Q: The target is a bacterial deoxyuridine 5'-triphosphate nucleotidohydrolase.

Target sequence: MEQKQVKLMDIALARSGDKGNGSNVGVIARSPEIYAFLDKELTAARVADHFSEIALGGVTRYDLPNLNAFNFLLEESLGGGGTETLITDAQGKVHGLALLHMEVNIDESLLSTIKHD

Starting minibinder sequence: NEEEIIYKLKRKIVKKIAKYKDDKEKFIAALKKFFRIFANDKEEYIDDLAFIVSVLENDFGVDVDHEIMKIIINVIKEEAQ

Computed backbone of the complex, before any changes:
Amino acid sequence: MEQKQVKLMDIALARSGDKGNGSNVGVIARSPEIYAFLDKELTAARVADHFSEIALGGVTRYDLPNLNAFNFLLEESLGGGGTETLITDAQGKVHGLALLHMEVNIDESLLSTIKHD
Amino acid sequence: NEEEIIYKLKRKIVKKIAKYKDDKEKFIAALKKFFRIFANDKEEYIDDLAFIVSVLENDFGVDVDHEIMKIIINVIKEEAQ
């Protein structure tokens, strides 16, 4: 089946929040088949590369296969700028949205596994 | 309103979780209670995970390091089966 370039938002959902000056981002695959794909493609290293221009400190991935989900810890950058309380919640939401804009190449057949409700 | 009541109850339970940070068995038991009360589907488990992490660190000064995160993750793995 042909490969198709999609954004992560097309194949997953995200839930995010602040963790100190960093972020916690949960990613839920839209099907078990897509979870298996993302298990191989959505690595901590690839997420770190996606955020490389923001000077993110580090990325750790935790697996929740029973939920078809991953949980990422996005550590704060060394600069720490913009850590005031008023923008902390906005920062977590920005990181979650930015992650969902990541582009991946997926077999077109996997897109048919997404249930449309 | 209902959202404010739920938020206050969630935060109250996270305060108990924070109290037990040095007692692994009680810490795990309190986490299990949280998820049993509030999480009904995959999205709610992930949303609750983000809530617990944020409140533990920001409100109660508990450093959610790799070891504590692993405990929370393992509780979700057990409870959501």

A: All structures and outcomes here are computed predictions, and none has been confirmed by experiment.

Q: What does the binder replacement E43→D do?

A: It is predicted to weaken binding. In helix 3, E43 forms a salt bridge with target R15 and rests against I28. Aspartate keeps the charge but only grazes these residues, probably because it is too short. The starting design remains the incumbent.

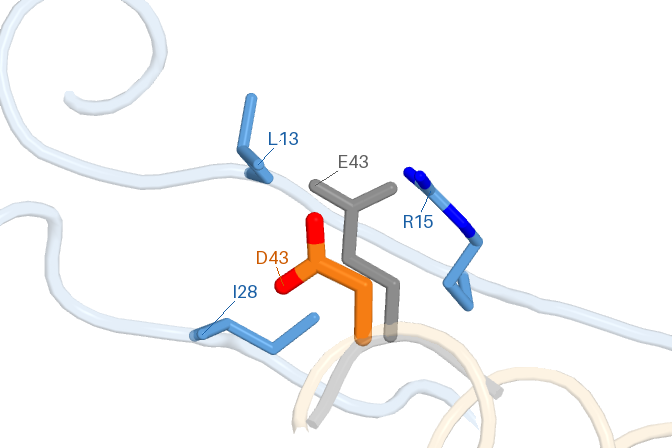
Binder E43→D beside target L13, R15 and I28, with the old side chain gray, the new one orange and target residues blue. Dashes in these pictures mark polar contacts in a single prediction; the text counts only contacts that most of the models share.

Q: What about L49→M/V53→E, also in helix 3?

A: The pair is expected to hurt greatly and is dropped. L49 lies against target N71 and V53 against K19. Glutamate might seem a natural partner for lysine, but the variant has no reliable modelled placement, and neither replacement can be blamed individually.

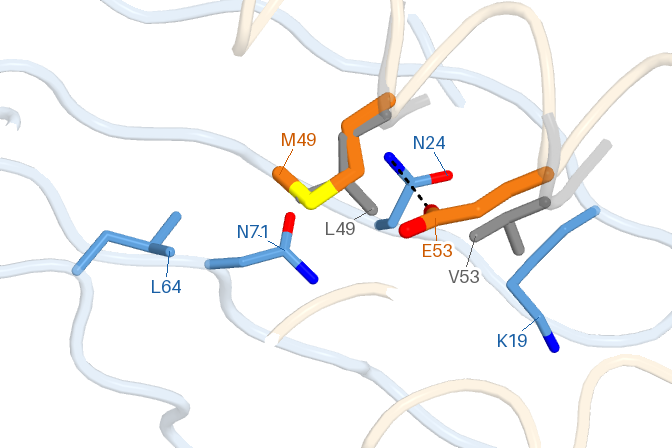
L49→M/V53→E near target K19, N24, L64 and N71.

Q: And M69→V, in helix 4?

A: The score is essentially unchanged, so M69 stays. Valine keeps methionine's contacts with target Y62 and L73 while nearby contacts shift, suggesting that a smaller hydrophobic group suffices here.

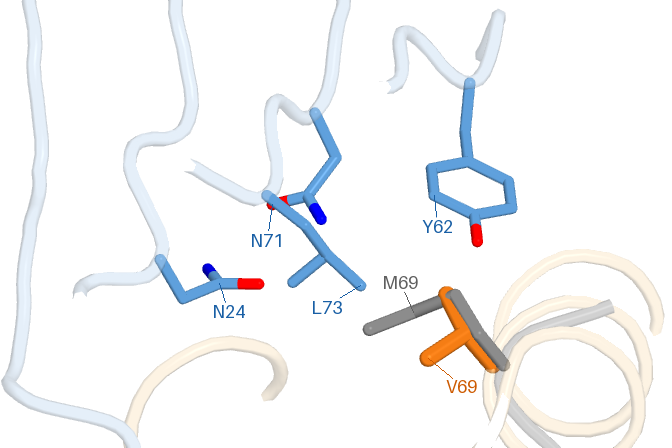
M69→V near target Y62, N71 and L73.

Q: How does I73→M/K77→V fare?

A: It is predicted to bind worse and is not kept. In helix 4, I73 sits against target Y62 and L64, and K77's backbone hydrogen-bonds to N66. The variant's position on the target is uncertain, so contacts cannot explain the loss.

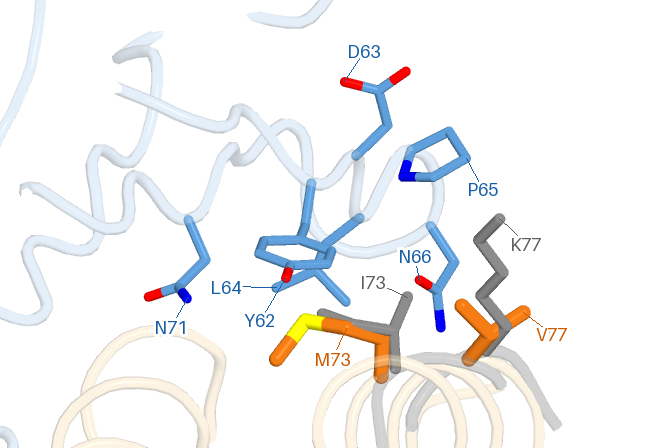
I73→M/K77→V near target Y62, L64 and N66.

Q: What happens with I73→F?

A: This is computed to be highly unfavorable, and I73 stays. No trustworthy arrangement emerges, but a rigid aromatic ring may be too bulky for isoleucine's place against target Y62 and L64.

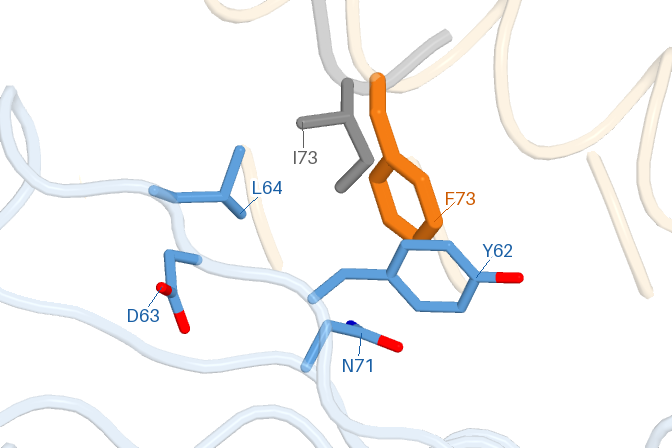
I73→F near target Y62, L64 and N71.

Q: And K42→L, in helix 3?

A: It is inferior by the score and is discarded. K42 leans on target L67, which might seem to invite another leucine. The modelled complex is too uncertain to show why it does not.

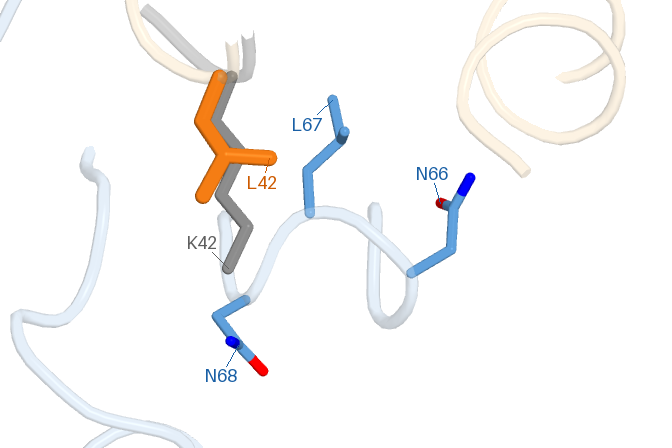
K42→L near target N66, L67 and N68.

Q: What does I76→P do?

A: Predicted binding weakens sharply, so the incumbent stands. I76 covers target L64, and the variant has no dependable placement. Proline lacks a backbone amide hydrogen and probably distorts helix 4.

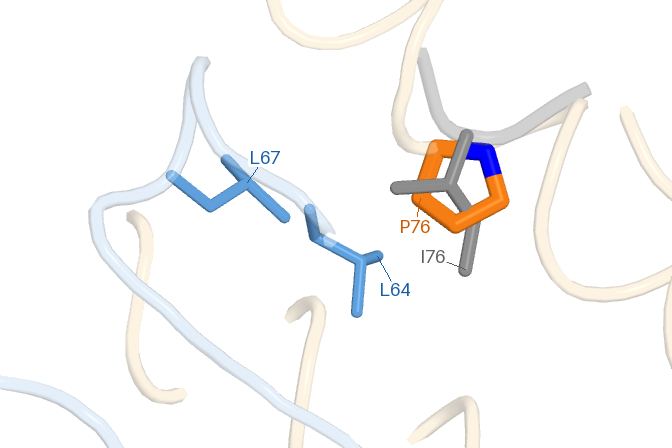
I76→P near target L64 and L67.

Q: What about A80→T, at the end of that helix?

A: It is expected to help, and the variant becomes the incumbent. Threonine keeps alanine's contact with target L67 and gains a hydrogen bond from its own backbone to N66, although binder I46 loses touch with L67. The larger side chain may settle the helix end against the target.

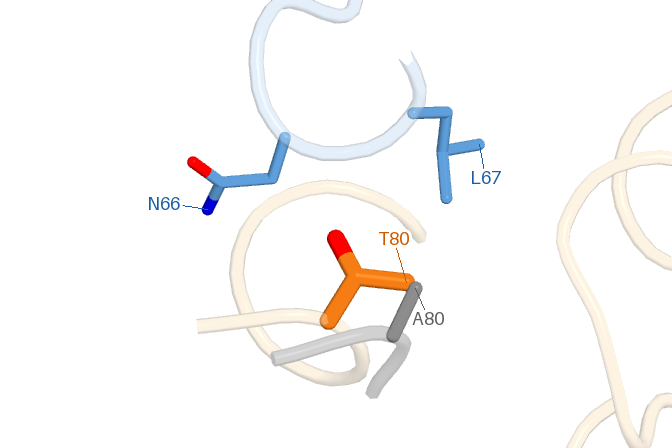
A80→T beside target N66 and L67.

Q: How does I73→M do on this incumbent?

A: It is computed to be unfavorable and is left out. Methionine keeps isoleucine's contacts with target Y62 and L64 and also reaches N71, so extra contact is no guarantee of improvement. Isoleucine's compact, branched shape may fit better.

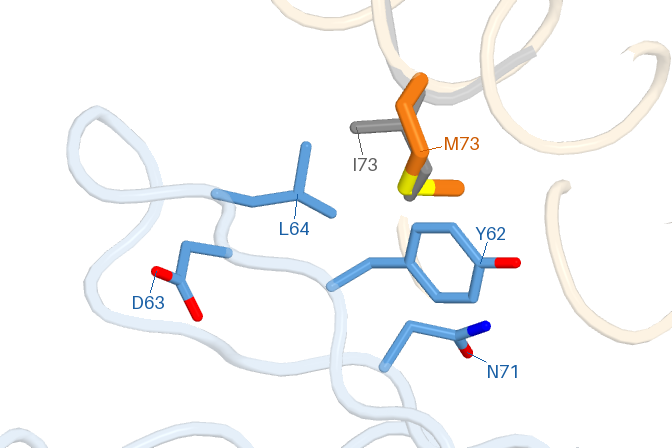
I73→M beside target Y62, L64 and N71.

Q: And D47→E/T80→A?

A: Predicted binding is about the same, and the incumbent stays. In helix 3, glutamate still touches target R15 but loses aspartate's salt bridge. Alanine keeps the contact with target L67 and gives up the backbone bond to N66, which binder K77 now makes. Binder I46 also regains L67, so losses and gains may cancel.

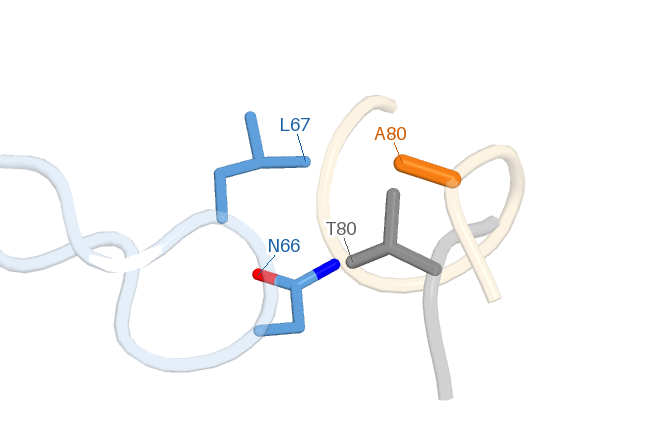
T80→A beside target N66 and L67.

Q: What comes of E43→K/I73→F?

A: The pair is predicted to bind far worse and is dropped. No credible placement is found. Lysine puts a positive charge where E43 pairs with target R15, which could be repulsive, but I73→F is already very costly alone, so lysine's share is unknown.

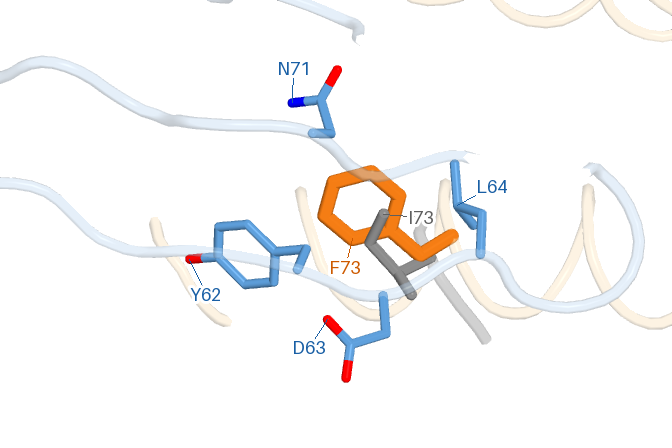
I73→F near target Y62, L64 and N71.

Q: What about K77→Q?

A: This replacement is predicted to strengthen binding and joins the incumbent. K77 by now only brushes target residues D63 to N66. Glutamine nestles against L64, P65 and N66, with its backbone hydrogen-bonded to N66, while binder I46 and I76 gain contact with L67. A neutral amide may suit this partly nonpolar patch better than a charge.

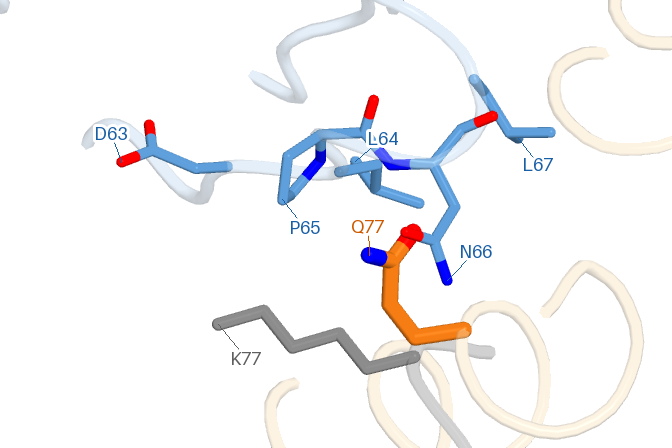
K77→Q beside target L64, P65, N66 and L67.

Q: And K42→Q?

A: It makes little difference to the score, so K42 is retained. Glutamine keeps the contact with target L67, adds a hydrogen bond to its backbone and reaches I28. These additions bring no clear gain, though the positive charge appears dispensable.

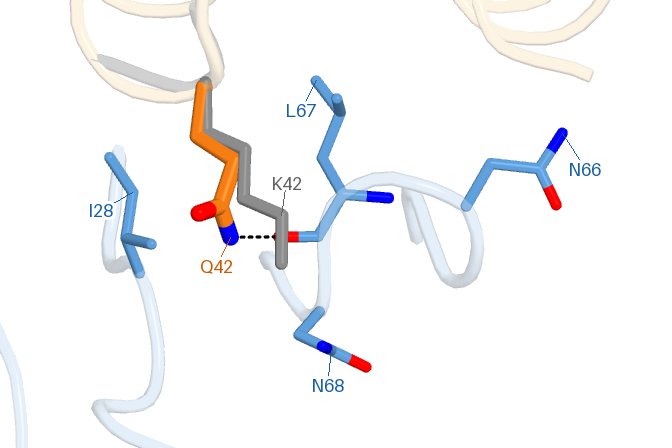
K42→Q beside target I28, L67 and N68.

Q: How does A50→I/Q81→I fare?

A: It is superior by the score, and both replacements enter the incumbent. In helix 3, A50 touches target S16, whereas isoleucine also lies against R15. The binder's terminal residue 81 only skims target N66 either way. Fuller packing at 50 is the likelier explanation, but neither replacement is tested alone.

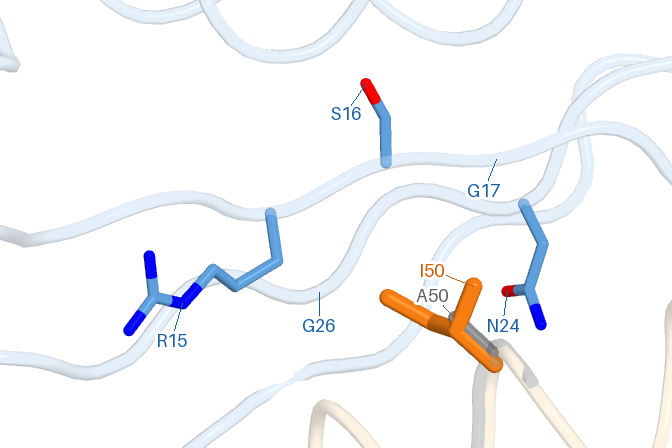
A50→I beside target R15, S16 and G17.

Q: What does D47→E/Q77→K do?

A: It is expected to hurt and is not adopted. Glutamate preserves the salt bridge to target R15 this time. Lysine loses glutamine's close fit along target L64 to N66 and the backbone bond, and binder I46 loses L67. That mirrors the K77→Q round and points to position 77, although D47→E may contribute.

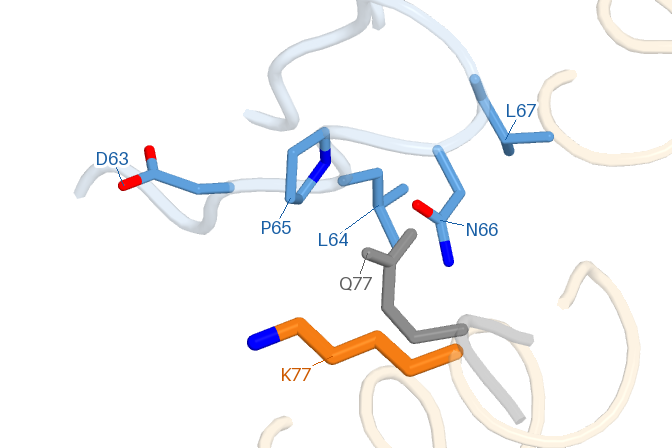
Q77→K beside target L64, P65, N66 and L67.

Q: And N58→V, in helix 3?

A: It is predicted to bind worse, so N58 stays. Asparagine hydrogen-bonds to the backbone of target G20. Valine's side chain cannot do so and makes no lasting contact, and binder S54 also loses its bond to the D18 backbone. These polar contacts may support each other.

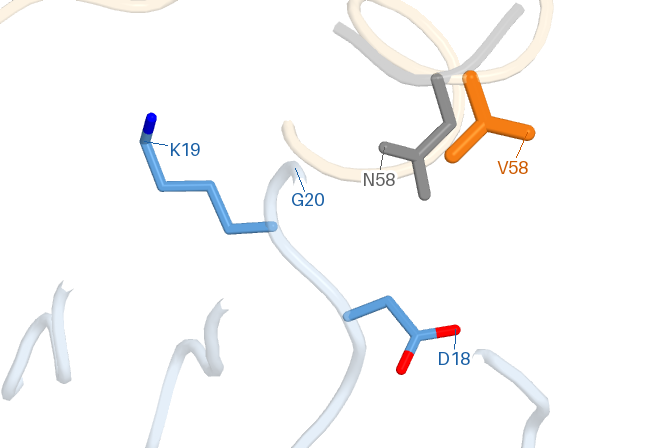
N58→V near target D18, K19 and G20.

Q: Which design is best overall?

A: The one carrying A50→I/K77→Q/A80→T/Q81→I. It is far superior to the start by the score, and its interface is predicted with confidence.

Final sequence: NEEEIIYKLKRKIVKKIAKYKDDKEKFIAALKKFFRIFANDKEEYIDDLIFIVSVLENDFGVDVDHEIMKIIINVIQEETI

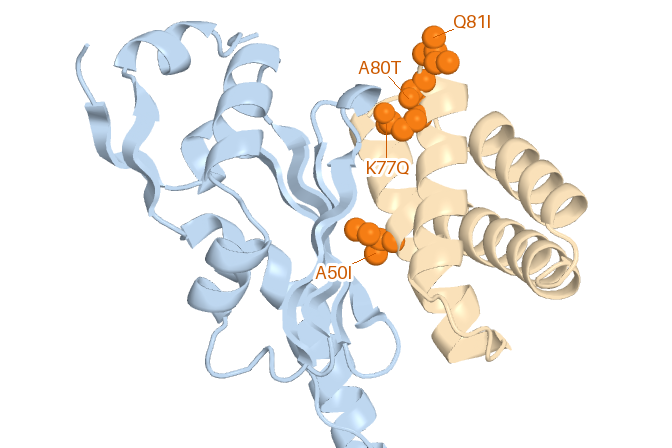
The whole final complex, with the target pale blue, the binder pale orange and side chains that differ from the start as orange spheres.

Q: What does this target want from a binder?

A: Along binder helix 3, the predictions favor acidic E43 and D47 around target R15, with glutamate's reach mattering at 43. Hydrophobic I46 covers target R15, G26, I28, L67 and A69, with L49 and I50 packing nearby. Target K19 is held by binder V53, E57 and the loop residue V64, while polar S54 and N58 bond to the backbone of target D18 and G20.

Along helix 4, the predictions favor hydrophobic side chains at 69, 73 and 76 over target Y62, L64 and L73, with binder H66 hydrogen-bonding to Y62. Position 69 tolerates valine, but 73 prefers isoleucine to methionine or phenylalanine. Glutamine at 77 and threonine at 80 suit the target's L64 to L67 stretch, although T80's backbone bond is absent from the final model. Position 42 accepts lysine or glutamine.

The predictions argue against shortening E43, placing leucine at 42 or valine at 58, combining L49→M/V53→E, or introducing proline at 76. Added contacts alone do not ensure better predicted binding, and side-chain shape seems to matter as much.